# Designing a minibinder for a bacterial AMMECR1 domain-containing protein

Target sequence: MDELGKTLLSLARHAIAAHFGETAMPAVDLPELHKMGACFVTLTQQGHLRGCIGTLEAWRPLGEDVQENARNAAFRDPRFTPLIAAEVPITRIEVSLLTPAVPVAFHDEADALAQLRPGIDGVIFTAGRHRATFLPQVWEDLPEARKFMAHLKQKAGLPADYWGPDVQLERYQVQKWKESTP

Starting binder sequence: QPEFSEEAMDRLREFFERVRRLLRRGGSDEEFRAARETFNEILDEHPGMSREEQRREIDRLFDDEFI

This is the structural model for those sequences.
């Protein structure tokens, strides 16, 4: 299995477990952890979302980002109550590592939609002060690019059919690792 | 298919933006508790959907909102 993925999952789990008194982990010595990186940490229980916090644009070392996002997903996601110790054994961790977002160059909406790759691209939409993103997994629920974009505009606070000269698009990809089911 | 109203969507967007700011600056536990209360108030004001439907729709739309 990918050593980076195992390490990120272990750091995420330890960050959560440390809240409940778990002591030191073995030192983790991967160069990638010291480079700037952006990840999402997703917590599930029995296949249902329990928390998800992440970073869209890297601003801290990956090792710090995964640990802080794990803590925030467990204890500071206000969609949920803070995780309690009894929940830890039934909680599964997934880490999504994001590539840097790159601009999508387009001359109109049809051109922009044609460039999006369902199931592959995360998309950041910006128009003035309106900004939103969908991770690649959203394509599972919205596989048609026009509907995907319409919902993304609504998430950003704009009409579903909005398209103006202020529109900017960026795309990125994710690499995911999930903990094994115990 | 049930969906949130435009007013509820505006409130949800403002809510997630507030949470994002709290996560960035390191908000207090009390601030996160207050944010959670606001979230539940938004859901309580939208009686056209069950809690399961609300949860599923929010998870779909806002799963990737933070930072």
């Amino acid at each position: 299995m990918d050593e980076l993925g195992k390490t990120l999952l272990s750091l995420a789990r330890h960050a959560i477990a440390a809240h409940f008194g778990e002591t030191a982990m073995p030192a983790v010595d991967l160069p990638e952890l010291h480079k700037m990186g952006a990840c999402f940490v997703t917590l599930t229980q029995q296949g249902h979302l329990r928390g998800c916090i992440g970073t869209l644009e890297a601003w801290r070392p990956l090792g710090e980002d995964v640990q802080e996002n794990a803590r925030n997903a467990a204890f500071r996601d206000p969609r949920f109550t803070p995780l309690i110790a009894a929940e830890v054994p039934i909680t599964r961790i997934e880490v999504s590592l994001l590539t840097p977002a790159v601009p999508v160059a387009f001359h109109d909406e049809a051109d922009a939609l044609a460039q999006l790759r369902p199931g592959i691209d995360g998309v950041i939409f910006t128009a003035g002060r309106h900004r939103a993103t969908f991770l690649p997994q959203v394509w599972e629920d919205l596989p048609e690019a026009r509907k995907f974009m319409a919902h993304l505009k609504q998430k950003a606070g704009l009409p579903a059919d909005y398209w103006g000269p202020d529109v900017q698009l960026e795309r990125y990809q994710v690499q995911k690792w999930k903990e094994s089911t115990p | 298919q049930p969906e949130f109203s435009e007013e509820a969507m505006d409130r949800l967007r403002e809510f997630f933006e507030r949470v994002r700011r709290l996560l960035r600056r390191g908000g207090s536990d009390e601030e996160f508790r207050a944010a959670r209360e606001t979230f539940n108030e938004i859901l309580d004001e939208h009686p056209g959907m069950s809690r399961e439907e609300q949860r599923r729709e929010i998870d779909r739309l806002f799963d990737d909102e933070f930072i």

All structures and outcomes below were predicted by a model, and none was measured experimentally.

## 1. R13K, A35E and D64L

Binder R13 hydrogen-bonded to the backbone of target Q154 and K155, A35 touched target P78, and D64 formed a salt bridge with K155 and hydrogen bonds to the target's F134 and L135 backbone.

The candidate ranked level with the starting design, which remained the incumbent. K13 made no lasting contact, E35 still met P78, and L64 lay against target R79. Binder D63 took over the K155 salt bridge, perhaps offsetting the losses.

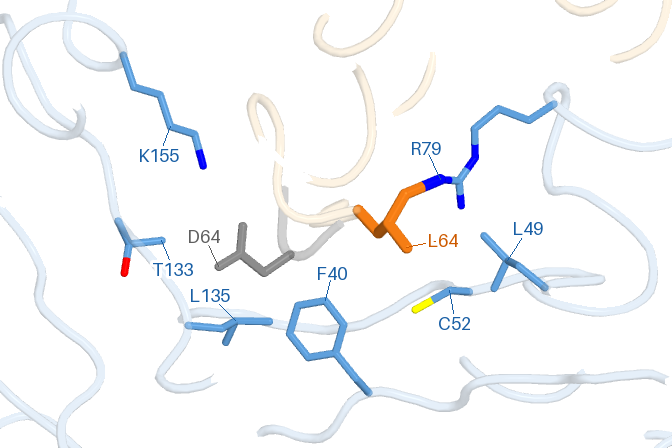
D64L near target F40, R79, L135 and K155, with the old side chain gray, the new one orange and target residues blue. Only one of the repeated predictions is pictured each time, with dashes for its possible hydrogen bonds; the description keeps to bonds found in a majority of the models.

## 2. V19F and D63A

V19, in the binder's first helix, rested on target P78, while D63, in the third, hydrogen-bonded to target Q137.

Together the mutations were predicted to stabilize the complex, and both were kept. F19 reached target I53 as well as P78, whereas A63 only grazed L135 and Q137. The larger ring plausibly bridged those nonpolar side chains, though neither mutation was tested alone.

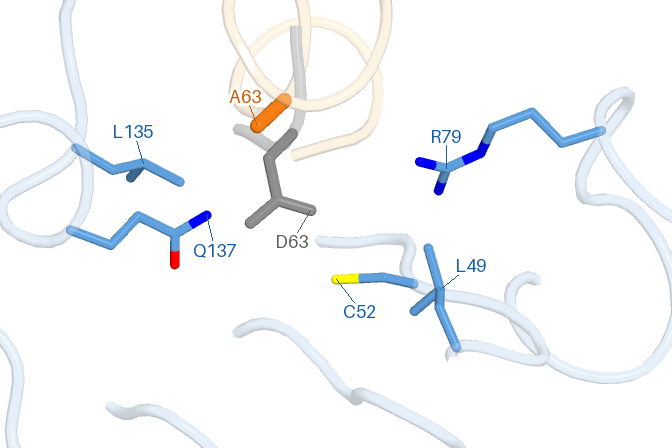
D63A beside target L135 and Q137.

## 3. F15L and R36A

Binder F15 lay against target P78, and R36, in the second helix, against P78 and T81.

The calculation strongly disfavored this pair. L15 had no persistent contact, and A36 retained only P78. Shortening both side chains probably left this target loop poorly covered.

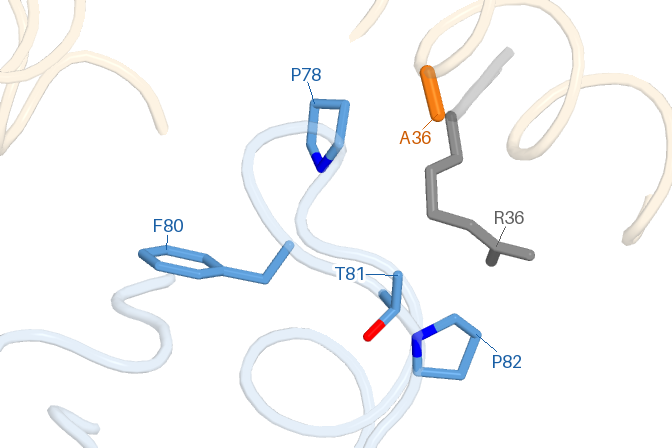
R36A near target P78 and T81.

## 4. F32M and R36L

In the second helix, F32 leaned on target R76, and R36 spanned target P78 and T81.

This candidate ranked far lower than the incumbent. M32 still met R76, but L36 reached only P78, and binder F39 lost target R79. Leucine, like alanine, may lack the reach needed at 36, although removing the ring at 32 could also have mattered.

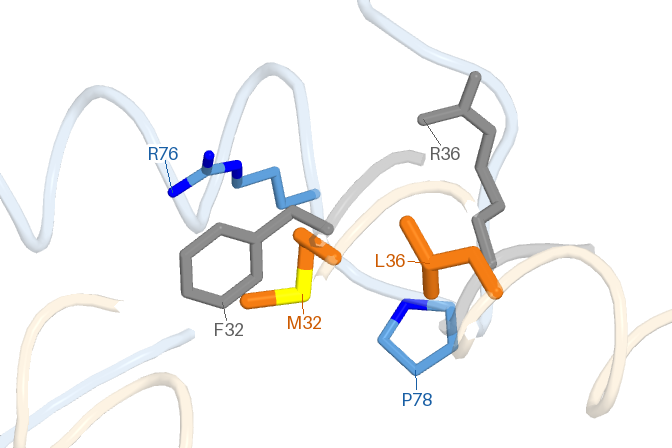
R36L and F32M by target R76 and P78, with the old binder superposed on the new pose.

## 5. F19M and R55I

Binder F19 bridged target I53 and P78, while R55 in the third helix only brushed target R79 and F80.

The mutations were predicted to be damaging. I55 settled against R79, but M19 touched P78 alone, as valine had. Losing I53 was a plausible cause, since a flexible methionine offers less surface than a ring.

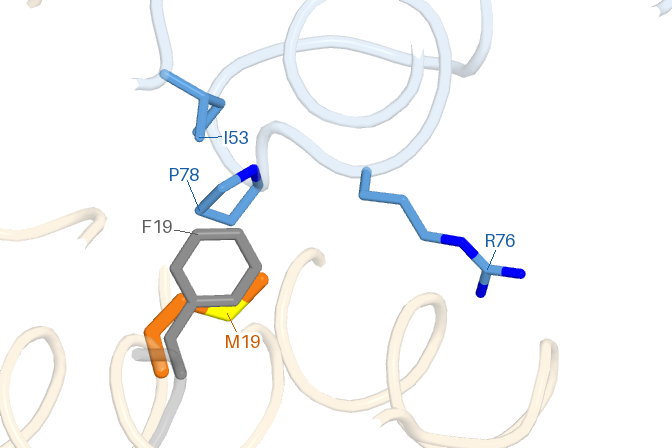
F19M near target I53 and P78.

## 6. M9T, L23V and E57Q

Binder L23, in the first helix, contacted target I53 and N72. M9 and E57 had no regular partners on the target.

By the model, the candidate was less likely to bind. V23 scarcely reached either residue, and T9 and Q57 stayed clear of the target. The shorter valine was the likeliest cause, though effects on the binder's own fold remained possible.

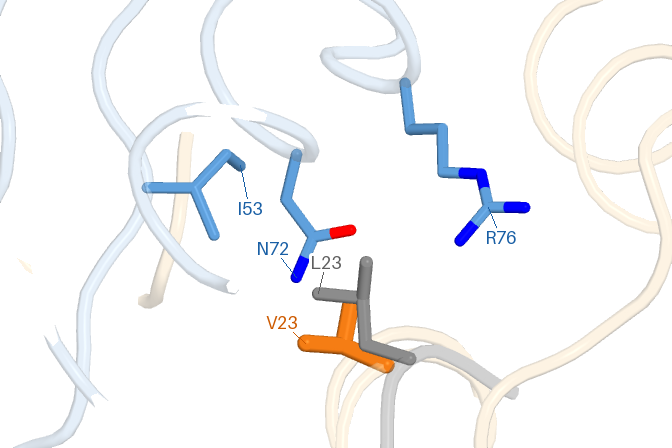
L23V beside target I53 and N72.

## 7. F19L, L23P and A63L

Binder F19 and L23 shared target I53 and touched P78 and N72, respectively. A63 lay at the fringe of target L135 and Q137.

The set was predicted to destabilize the complex severely. The model could not place the binder reliably, so new contacts could not be assigned. Proline lacks the backbone NH that helices depend on, and may have distorted the first helix.

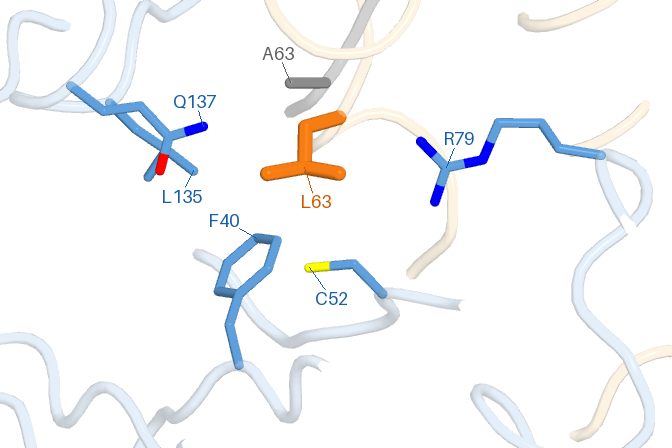
A63L with target L135 and Q137.

## 8. F32L and L61M

Binder F32 rested on target R76, and the backbone of L61, in the third helix, hydrogen-bonded to target K155.

The candidate fell far below the incumbent in rank. Both contacts survived and M61 added target F134, but binder F19 lost I53 and R36 lost T81. With both replacements of F32 found in poor candidates, its ring may help seat the neighboring residues.

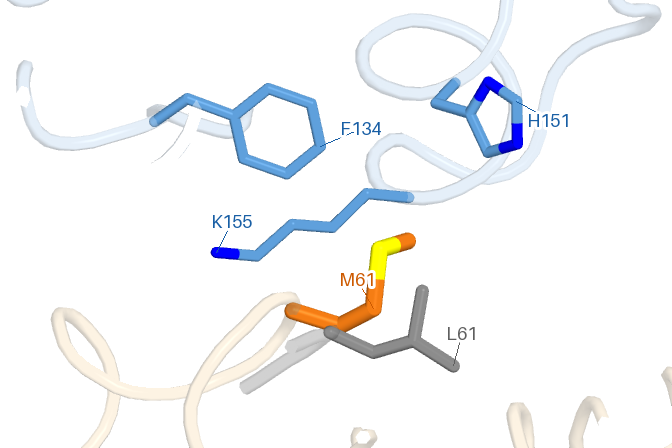
L61M near target F134 and K155.

## 9. D64M and I67M

Near the binder's C-terminus, D64 touched target T133 and L135 and paired with K155. The terminal I67 contacted target F40, G54 and T55.

The calculation favored this candidate, which became the incumbent. The pose shifted: M64 met target F134, V138, L142 and H151, M67 met F40, C52 and L135, and both hydrogen-bonded to K155 through their backbones. Flexible methionines probably suited this largely hydrophobic surface, outweighing the lost salt bridge and the loss of I53 by binder F19 and F66.

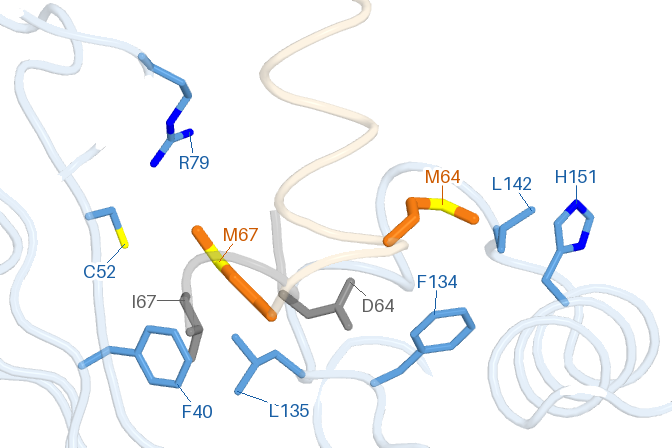
I67M and D64M among target F40, F134, L135 and L142, with the old binder superposed on the new pose.

## 10. G27A, H46N and D59N

Binder loop residue G27 grazed target R76, H46 in another loop had no stable contact, and third-helix D59 formed a salt bridge with target R79.

The trio was predicted to be advantageous and was carried forward. N59 hydrogen-bonded to R79 and lay against target L49, while A27 and N46 added little directly. Elsewhere, binder F19 regained I53, D29 paired with R76, and R36 bonded to the target's D77 backbone. A neutral amide may sit more comfortably beside leucine than a carboxylate, but the gain could not be assigned to one mutation.

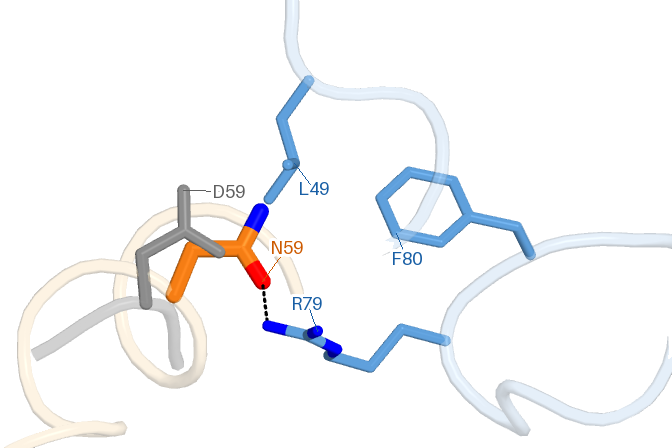
D59N near target L49 and R79.

## 11. E14R, F19L and L23V

Along the first helix, E14 had no consistent target partner, F19 covered target I53 and P78, and L23 touched I53 and N72.

By the model, binding became much less likely. R14 found no partner, L19 lost I53, and V23 lost N72. Shrinking residues one helical turn apart probably loosened the same patch.

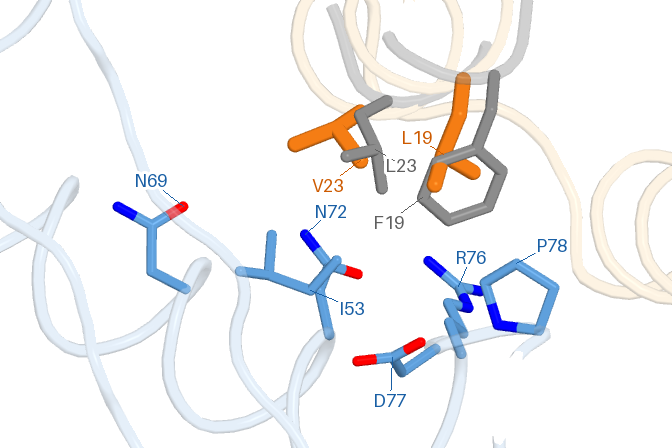
F19L and L23V facing target I53, N72 and P78.

## 12. R55M and F62H

Both positions faced target R79 from the third helix, R55 touching it lightly and F62 more fully.

The mutations were predicted to be tolerated without benefit, so the incumbent stood. M55 and H62 each lay against R79, suggesting that neither the charge at 55 nor a wholly nonpolar ring at 62 was essential.

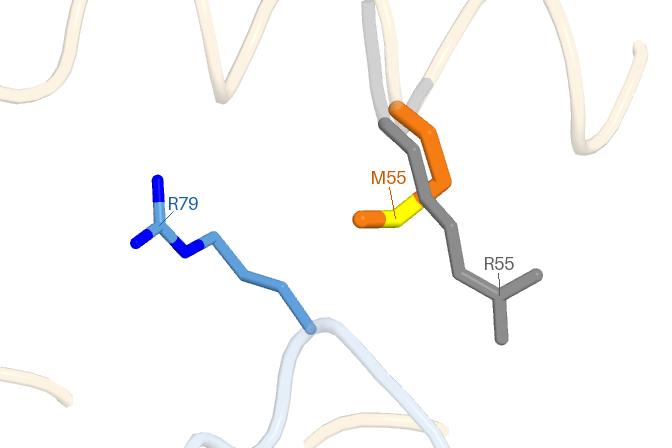
R55M beside target R79.

## 13. F19Q, A63D and M64L

Binder F19 contacted target I53 and P78, A63 touched Q137 and bonded through its backbone to K155, and M64 nestled among F134, V138 and L142.

The calculation heavily disfavored the candidate. In a shifted pose, Q19 bonded to the target's R76 backbone but lost I53, D63 hardly met Q137, and L64 left methionine's site to skim F40 and L135. Nonpolar packing probably suffered at both ends of the interface.

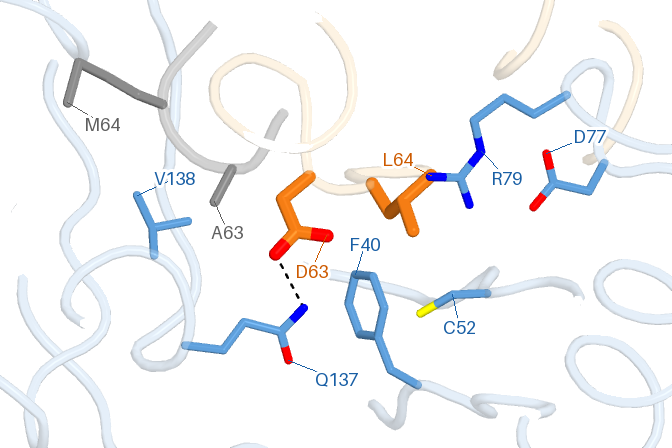
M64L and A63D near target F40, Q137 and V138, with the old binder superposed on the new pose.

## 14. F19L and R55M

Binder F19 spanned target I53 and P78, and R55 was in marginal contact with target R79.

A large destabilization was predicted. The pose moved, M55 met R79, L19 lost I53, and binder R36 lost its bonds to the target's D77 and F80 backbone. Because R55M had been tolerated in candidate 12, F19L was the likelier cause.

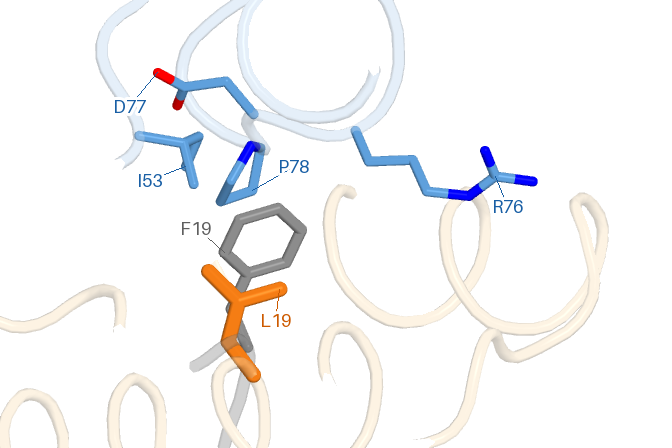
F19L near target I53 and P78.

## 15. R24S, A27D and N59D

Binder R24, in the first helix, rested on target W59. A27 skimmed target R76, and binder N59 engaged L49 and R79.

This candidate ranked lower. S24 lost W59, and binder D59 restored the R79 salt bridge but lost L49. D27 gained a backbone bond to R76, while R36 lost its bonds to D77 and F80. The new polar contacts apparently did not repay these losses.

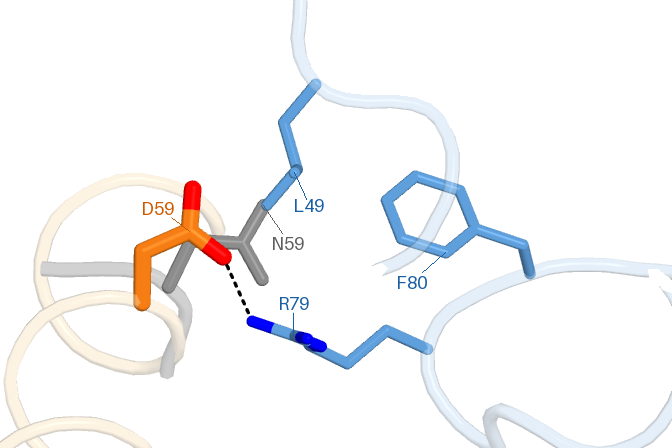
N59D with target L49 and R79.

## 16. S28P and F62H

Binder S28 sat in a loop without steady target contact, and F62 leaned on target R79.

The ranking was essentially unchanged, and neither mutation was kept. P28 remained off the interface and H62 preserved the R79 contact. Loops generally accommodate proline more readily than helices do.

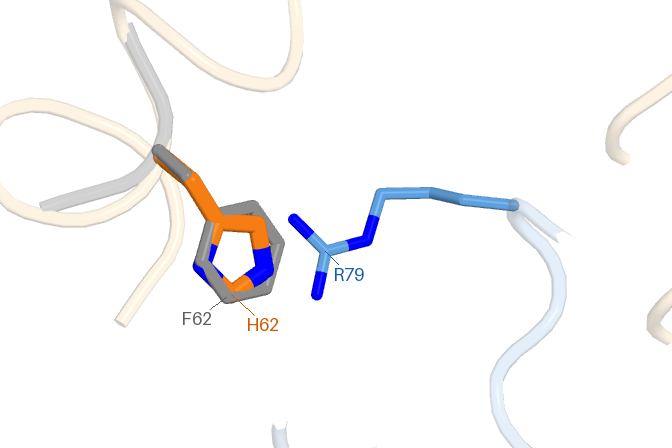
F62H against target R79.

## 17. F16S, R36K and F62I

Binder F16 brushed target P78, and F62 touched R79. R36 lay on target P82 and hydrogen-bonded to the backbone of F75, D77 and F80.

The model judged this candidate less likely to bind. S16 lost contact, I62 spread onto target L49, C52 and F80, and K36 only grazed the loop. Lysine kept the charge but probably could not replace arginine's planar array of hydrogen-bond donors.

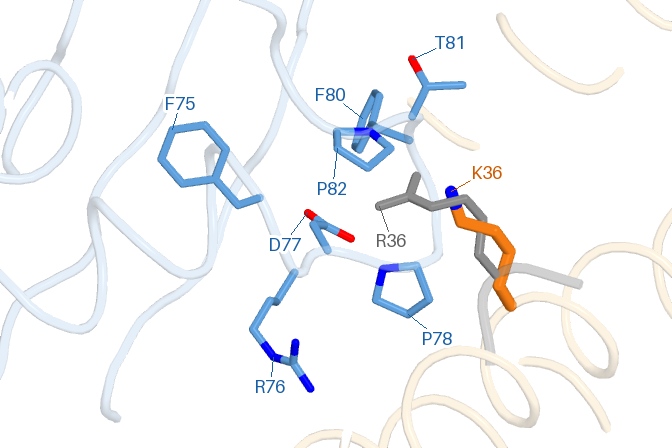
R36K beside target F75, D77, F80 and P82.

## 18. F19L and F62H

Binder F19 joined target I53 and P78, while F62 rested against target R79.

The pair was disfavored by the calculation. H62 held R79, but L19 again lost I53. Since F62H had been tolerated in candidates 12 and 16, the cost most likely came from F19L.

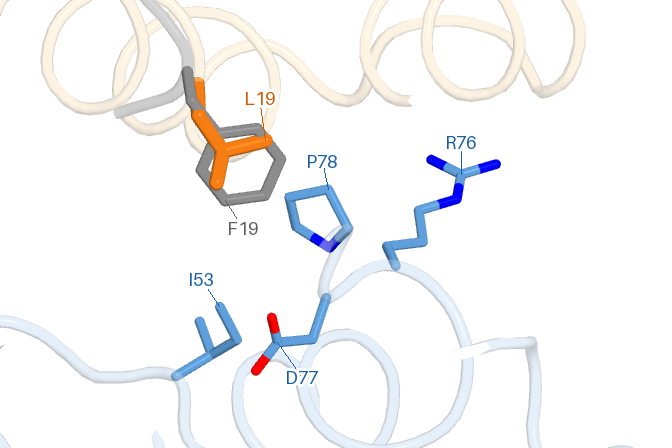
F19L with target I53 and P78.

## The resulting design

Candidate 10 was the best overall, carrying V19F, G27A, H46N, D59N, D63A, D64M and I67M. It ranked far higher than the start, with a confidently predicted interface.

Final sequence: QPEFSEEAMDRLREFFERFRRLLRRGASDEEFRAARETFNEILDENPGMSREEQRREINRLFAMEFM

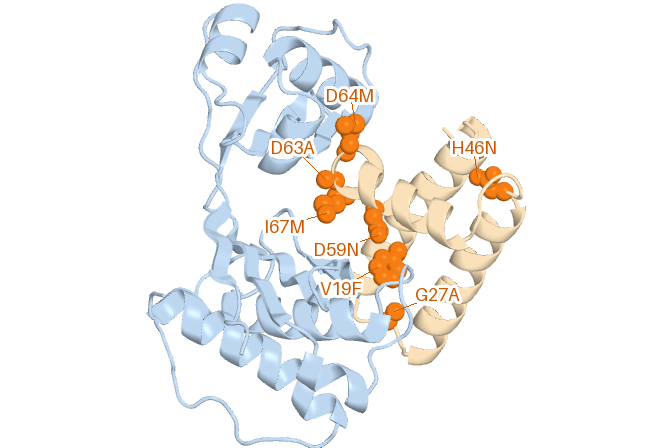
The final complex, with the target pale blue, the binder pale orange and side chains that differ from the start as orange spheres.

## What the predictions favor

The best-supported preference was phenylalanine at binder position 19, bridging target I53 and P78. Around it, the predictions favored F15 on P78, a full-length leucine at 23 against I53 and N72, F32 on R76, and arginine at 36 to bond with the target's loop backbone.

At the C-terminus, they favored methionines at 64 and 67 against the hydrophobic surface of target F40, F134, L135, V138 and L142, with small A63 alongside and neutral N59 between target L49 and R79. These preferences came from combined mutations, so individual contributions remained uncertain.

Binder positions 28, 55 and 62 allowed some variation. The predictions argued against shrinking the side chains around target I53 and P78, placing proline in the first helix, or trading nonpolar packing for an extra salt bridge.